# Minibinder variants against a glycine betaine monooxygenase reductase

The target is the FAD-binding FR-type domain of the glycine betaine monooxygenase reductase subunit from Pseudomonas aeruginosa.

Target sequence: NGRHLVRCVKVIQETWDVRTFCFMADQPILFFFKPGQFVTLELEIDGEPVMRSYTISSSPSVPYSFSITIKRVPGGRVSNWLHDNLKEGQELPVHGPVGLFNAI

Starting binder sequence: PTAAERAELRGAVENVQSKDDHGEKITKADLQRLLNAIAIAPLEDGEKHRLLLLYRYFKSVAKKQ

Backbone model:
Amino acid sequence: NGRHLVRCVKVIQETWDVRTFCFMADQPILFFFKPGQFVTLELEIDGEPVMRSYTISSSPSVPYSFSITIKRVPGGRVSNWLHDNLKEGQELPVHGPVGLFNAI
Amino acid sequence: PTAAERAELRGAVENVQSKDDHGEKITKADLQRLLNAIAIAPLEDGEKHRLLLLYRYFKSVAKKQ
């Protein structure tokens, strides 16, 4: 529930402008999250720190991993950077999970 | 009450993220909206702390504009 170093383990091209990025921690860290929660990524873009929150798109039944699904936003600096630069094998810090949950 | 509070938090976060993505000015009103949304949301103290880190990041972005 804090800051974790994760590694991108899979990139799935869903459509021409939507990708899903799957992450795992190298250590046996349990990610306790519910549908609708989000994580905050710590990125470095052109030497500058950037933070962004994204909703977790994966099922909580796989507790050692999570995925986020990102659409390219026309003119969007960070969404396009992620699509162009975040590759399998790369590591980054994340914070979370965070958010409101809804009982079904 | 939680559905509306959750939607407001997501909206407030998405608003500042979209503006930063497009190089648009993040206003004091945008930051106040985000801070209010965090305060109102039915979250545990640890969750609020992590969202306050996001708030501080966008406040620093706004100061550089």
């Amino acid at each position: 529930n804090g800051r974790h170093l994760v590694r991108c383990v899979k990139v799935i091209q869903e459509t021409w402008d939507v990708r899903t990025f799957c992450f795992m921690a190298d250590q046996p860290i349990l990610f306790f999250f519910k549908p609708g929660q989000f994580v905050t990524l710590e990125l470095e873009i052109d030497g500058e720190p950037v933070m962004r929150s994204y909703t977790i798109s994966s099922s909580p039944s796989v507790p050692y991993s999570f995925s986020i699904t990102i659409k390219r936003v026309p003119g969007g600096r960070v969404s396009n950077w992620l699509h162009d630069n975040l590759k399998e094998g790369q590591e980054l810090p994340v914070h979370g999970p965070v958010g409101l949950f809804n009982a079904i | 009450p939680t559905a509306a509070e959750r939607a407001e938090l997501r909206g407030a976060v998405e608003n500042v993220q979209s503006k930063d993505d497009h190089g648009e000015k993040i206003t004091k009103a945008d930051l106040q909206r985000l801070l209010n949304a965090i305060a109102i949301a039915p979250l545990e103290d640890g969750e609020k702390h992590r969202l306050l880190l996001l708030y501080r990041y966008f406040k620093s972005v706004a100061k550089k504009q």

All structures and outcomes here are computed predictions, and none is a laboratory measurement.

## Helix 1 and a binder loop

What does R10P do in the binder's first helix? Computed binding goes down sharply. R10 hydrogen-bonds to the backbone of target G36, whereas the proline variant cannot be placed reliably on the target. Proline lacks a backbone NH and tends to break helices, which probably matters more than the lost bond. The starting design remains the incumbent, the best so far and the basis for the next round.

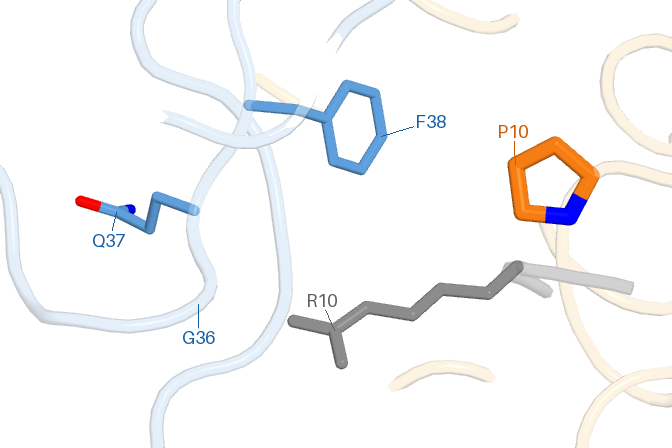
R10P, laid onto the earlier pose, is shown near target G36, Q37 and F38, with the old side chain gray, the new one orange and target residues blue. These views use one predicted model apiece and draw its polar contacts as dashes; the text counts only contacts that most of the models share.

How does Q17Y fare, further along the helix? It is strongly disfavored by the calculation. Binder Q17 lies against target R52 and S53 and hydrogen-bonds to the S53 backbone. With tyrosine, no dependable binding mode emerges, suggesting that a bulky ring cannot stand in for a slim amide beside this strand.

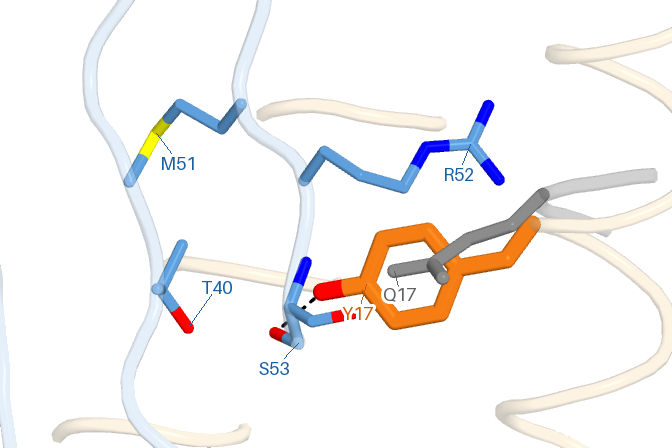
Q17Y is shown with target T40, M51, R52 and S53.

What follows from A41L, in a binder loop? The variant scores about level with the incumbent. Neither alanine nor leucine keeps a lasting contact with the target, so the extra hydrophobic surface appears to go unused. A41 is retained.

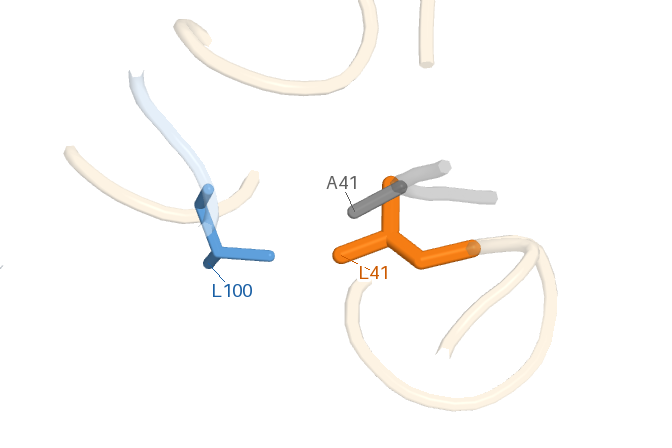
A41L is shown with target L100.

Back on helix 1, what is the effect of D21I? It is predicted to weaken binding greatly. Binder D21 forms a salt bridge with target R52, shares a backbone-to-backbone hydrogen bond with R77 and rests against V78. The isoleucine variant finds no convincing placement, plausibly because a hydrocarbon cannot pair with the arginine's charge.

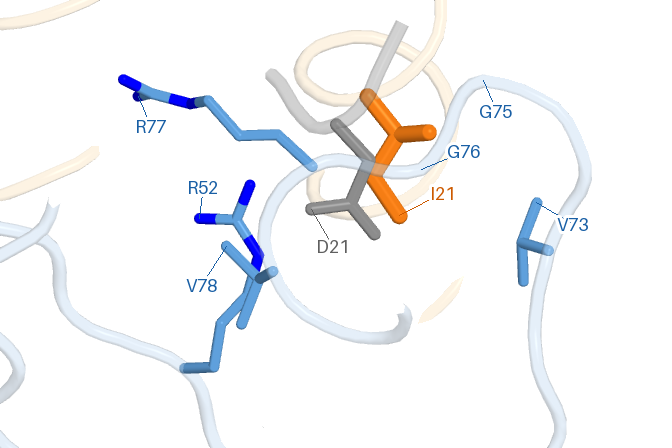
D21I is shown with target R52, V73 and G75 through V78.

And the neighboring replacement, D20Y? It scores far below the incumbent. Binder D20 leans on target R52 and forms salt bridges with both R52 and R77, while tyrosine leaves the arrangement of the complex uncertain. The likely cost is the missing negative charge between two arginines, though added bulk may contribute.

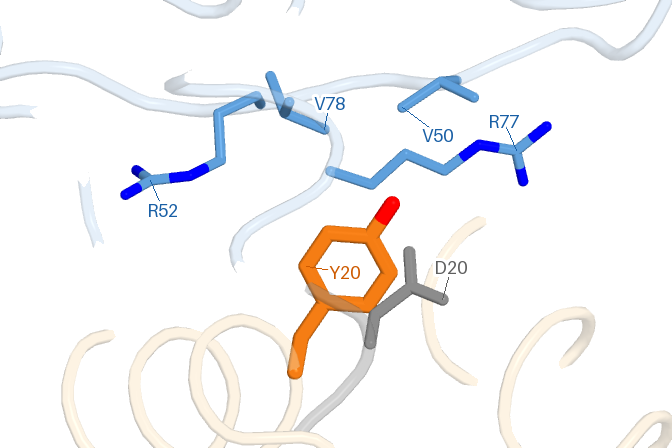
D20Y is shown with target V50, R52, R77 and V78.

## Helices 2 and 3 and their connecting loop

What happens with A39D in helix 2? Computed binding goes up greatly, and this variant becomes the incumbent. Neither residue holds a stable contact with the target, but elsewhere binder E47 gains a hydrogen bond to the backbone of target F38, and binder L53 settles against target H95. The effect seems indirect, perhaps through how the helices sit; the contacts do not reveal the mechanism.

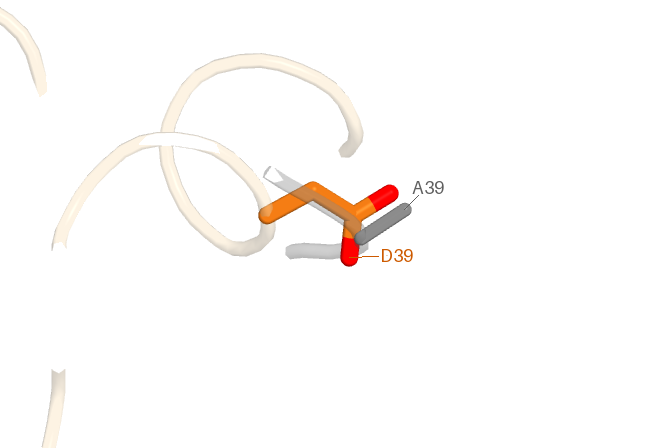
A39D is shown with no target residue near enough to draw.

With D39 in place, how does F58D in helix 3 compare? The calculation disfavors it heavily. Binder F58 only grazes target M51 and R52, yet the aspartate variant has no trustworthy docked position. Such faint contacts hardly explain the drop. The ring may instead support the binder's own packing, a job that a small charged group would do poorly.

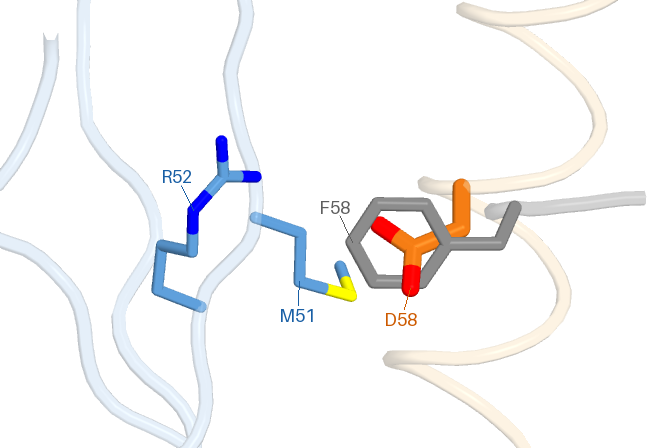
F58D, laid onto the earlier pose, is shown with target M51 and R52.

Where does H49Q rank? It scores below the incumbent. Binder H49 brushes target N1, and glutamine has no persistent partner. Binder R6 gains contact with target L100, and binder E47 moves from target Q37 to V98 and the G99 backbone. Meanwhile binder V13 leaves target F38, and binder E44 loses its salt bridge to target K34. This rearrangement may cost more than the local change.

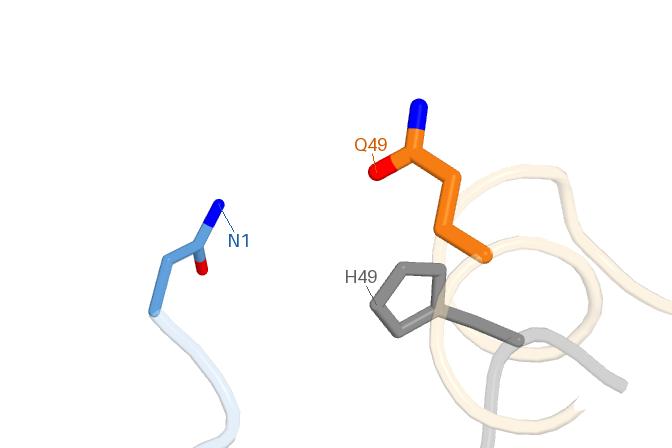
H49Q is shown with target N1.

What does E47M do on the same helix? It is predicted to weaken binding. Binder E47 sits against target Q37 and hydrogen-bonds to the F38 backbone. Methionine touches both residues but gives up that bond, and the salt bridge from binder E44 to target K34 also disappears. Nonpolar contact apparently does not repay these polar losses.

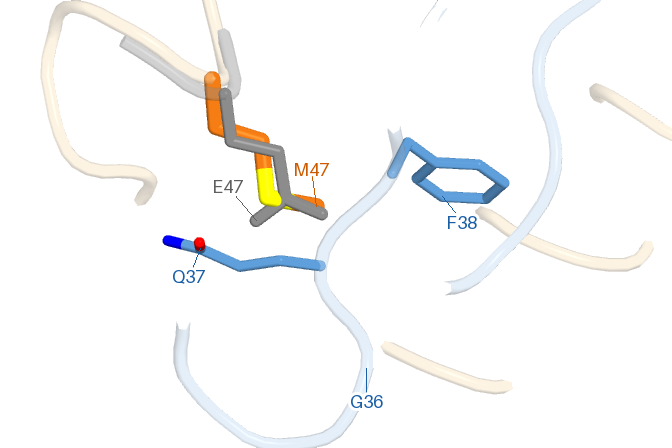
E47M is shown with target G36, Q37 and F38.

## Around the target's R52 and R77

How does D21A, a smaller replacement than the earlier isoleucine, perform? The variant is expected to be a much weaker binder. In the incumbent, D21 pairs with target R52, lies against G76 and V78, and bonds backbone to backbone with R77. Alanine merely skims target R52 and G75 through R77, and binder D20 loses its salt bridge to R77 as well. Since small and large nonpolar residues both fare badly, the carboxylate is probably what counts.

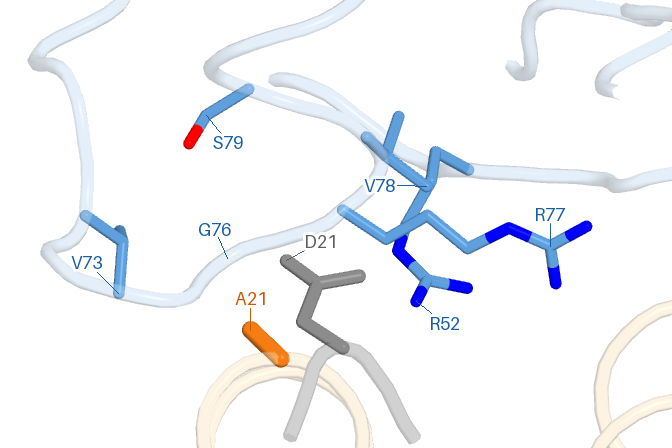
D21A is shown with target R52, V73 and G76 through S79.

## The start of helix 3 and the loop before it

What comes of H49R? Computed binding goes down. Histidine's light touch on target N1 gives way to an arginine with no regular target contact. Binder R50 gains a hydrogen bond to the backbone of target P97, but binder E47 loses its bond to target F38, and binder L54 parts from target R52. As with glutamine, the harm seems to come from unsettling other residues.

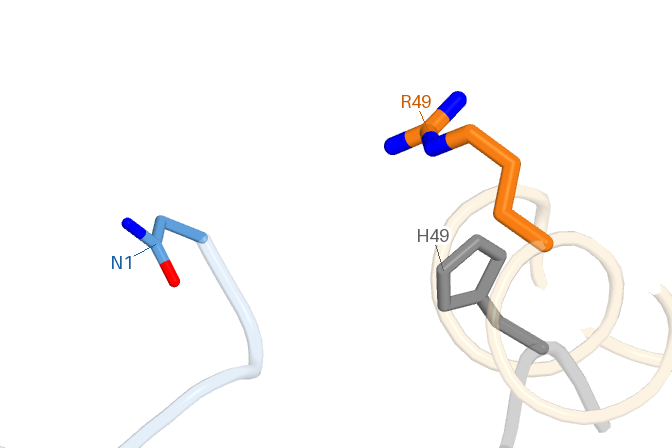
H49R is shown with target N1.

How does the loop respond to E44N? This replacement is disfavored by the calculation. Binder E44 makes a salt bridge with target K34 and a hydrogen bond with Q37; the shorter, neutral asparagine keeps neither. Binder L43 and E47 now meet target V98, and E47 bonds to the G99 backbone, abandoning Q37 and F38. Binder V13 also leaves target F38. E44 may therefore help anchor this whole region.

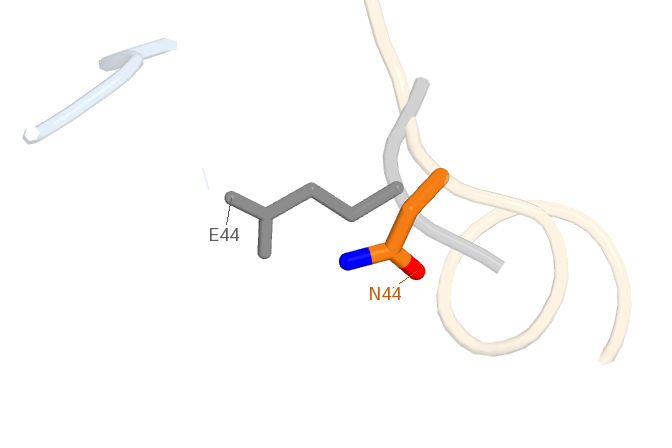
E44N is shown with the old binder laid onto the new pose and no target residue near enough to draw.

## Helix 1 beside the target's F38

What is the result of R10T? It is predicted to strengthen binding, and R10T/A39D becomes the incumbent. In the A39D design, R10 lies against target F38 and T55, whereas threonine scarcely reaches F38. Reduced contact does not itself explain the gain, although a long, charged side chain may be costly to hold there. The result does suggest that R10P suffers from adding proline more than from removing arginine.

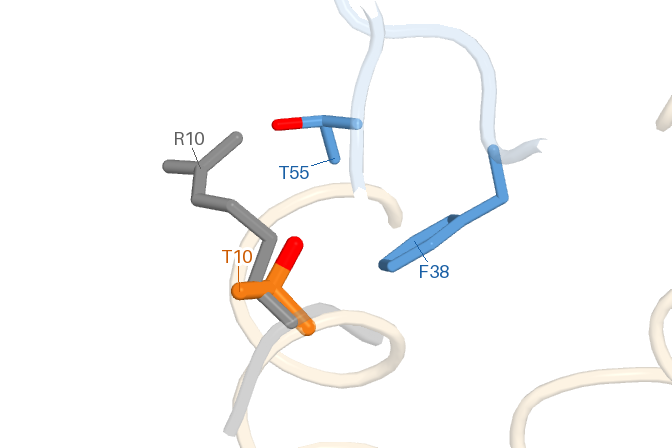
R10T is shown with target F38 and T55.

One helical turn earlier, what does R6N bring? Computed binding falls steeply. Binder R6 has only glancing contact with target G36, Q37 and F38; asparagine meets target L100, and the binder shifts position. Binder H22 gains target V73, but binder V13 loses target F38, and binder D21 loses its packing against target G76 and V78. Disturbance along the helix is the likely cost.

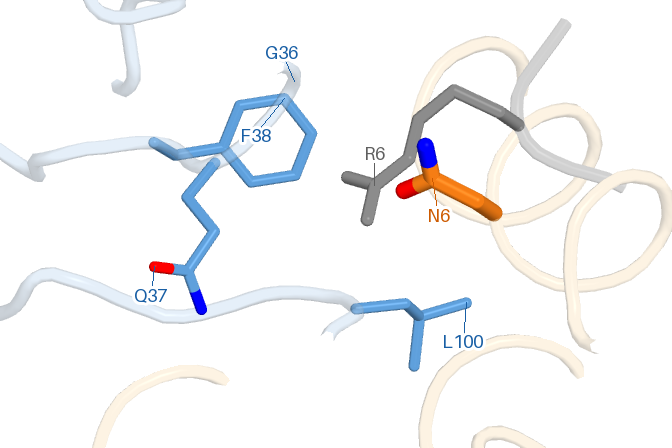
R6N is shown with target G36, Q37, F38 and L100.

How does L9V compare? Computed binding is essentially unchanged. Leucine and valine both rest against target F38, and binder E44 adds packing against target K34 to no evident benefit. A smaller hydrophobic residue seems sufficient, but the incumbent keeps L9.

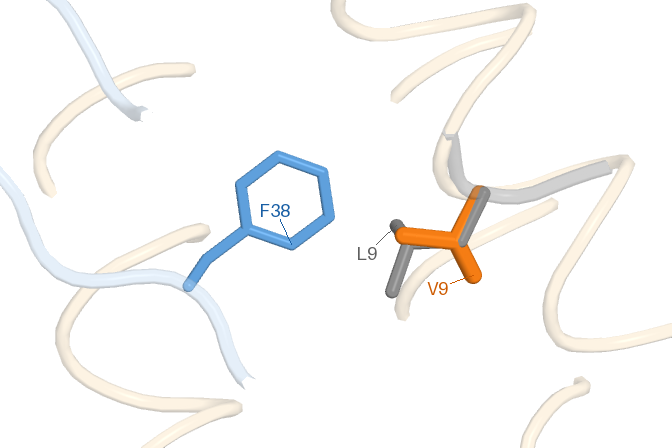
L9V is shown with target F38.

## Packing along the target's strands

What does the calculation make of L51Y in helix 3? It strongly disfavors the replacement. Both side chains contact target F38, but their surroundings differ. Binder T10 gains packing against F38 while binder L9 loses it. Binder E47 trades its bond to the F38 backbone for one to target Q37, and binder E44 loses its own bond to Q37. The larger ring plausibly crowds this shared patch.

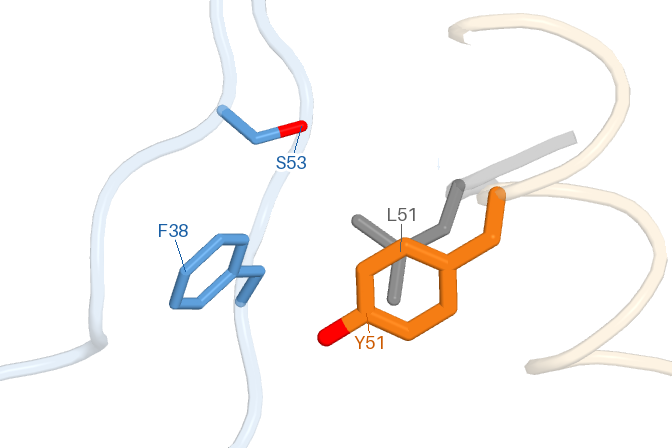
L51Y is shown with target F38 and S53.

What about L54F, a turn further on? The variant scores far below the incumbent. Binder L54 spans target M51, R52 and S53, while phenylalanine retains only S53. The hydrogen bond from the backbone of binder R50 to target T40 also goes. Both side chains are hydrophobic, so shape is the probable cause, with the rigid ring fitting the strand less closely.

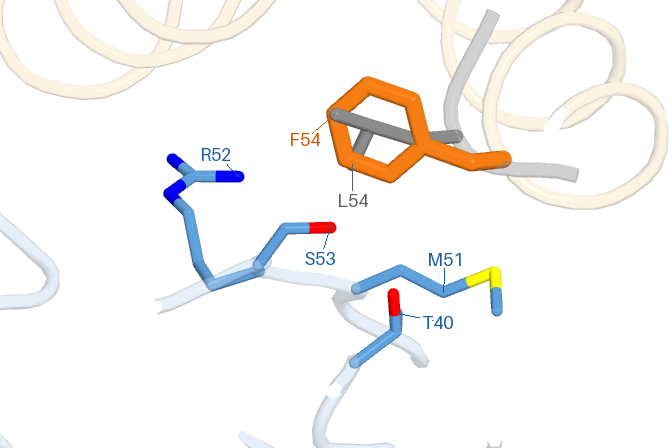
L54F is shown with target T40, M51, R52 and S53.

How does Y57I affect the complex? It is predicted to weaken binding by a wide margin. Binder Y57 covers target V50 and M51, but isoleucine reaches only M51. Binder R50, L53 and L54 lose contacts with target T40, H95 and M51, respectively. Binder R6 gains a bond to the target's G36 backbone and binder T10 meets target F38, without making up the loss. Tyrosine's reach may keep helix 3 seated.

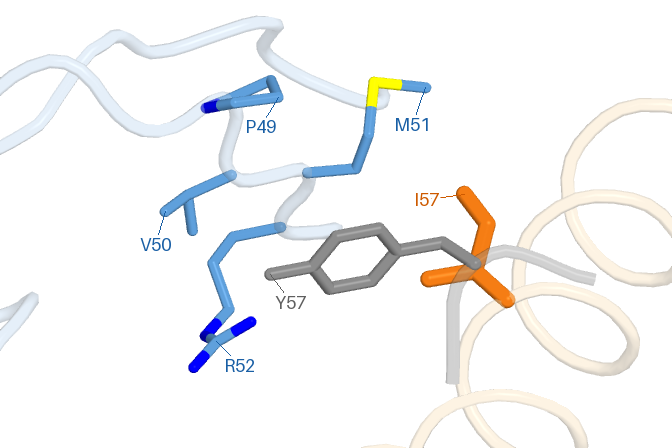
Y57I is shown with target P49, V50, M51 and R52.

What does L9I do on helix 1? It scores about the same as the incumbent, which stays in place. Isoleucine lies against target F38 as leucine does. Together with the valine round, this suggests that the exact branching of the side chain matters little here.

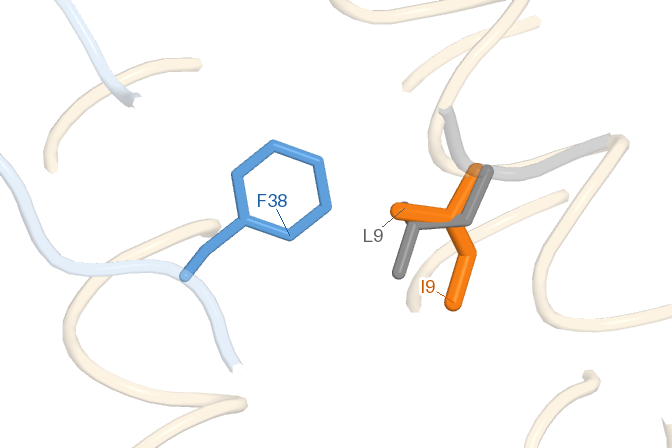
L9I is shown with target F38.

## The whole interface

The best design overall carries R10T/A39D. Its interface is predicted with confidence, and it is expected to be a much stronger binder than the starting design.

Final binder sequence: PTAAERAELTGAVENVQSKDDHGEKITKADLQRLLNAIDIAPLEDGEKHRLLLLYRYFKSVAKKQ

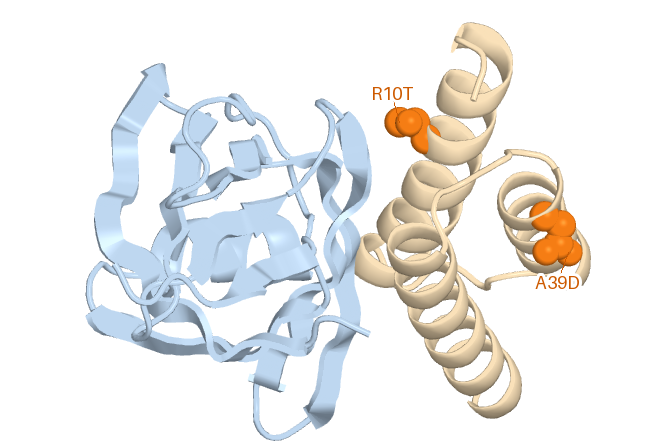
The final complex is shown with the target pale blue, the binder pale orange and the side chains that differ from the start, T10 and D39, as orange spheres.

The predictions favor a binder that meets this target's basic residues with acids: D20 and D21 at target R52 and R77, and E44 at target K34. They also favor polar side chains that reach the target's backbone, Q17 at S53 and E47 at F38. Binder H22 and R50 make further backbone bonds, though no round varies them.

For packing, the predictions prefer leucine at binder positions 51 and 54 and tyrosine at 57, against target F38 and the V50 to S53 strand. Binder position 9, which joins V13 on target F38, accepts leucine, valine or isoleucine. Among binder positions with little direct contact, they favor threonine at 10 and aspartate at 39, along with keeping R6, H49 and F58. They disfavor neutralizing the interface acids, putting proline at 10, shortening Y57, and introducing aromatic rings at 17, 51 or 54.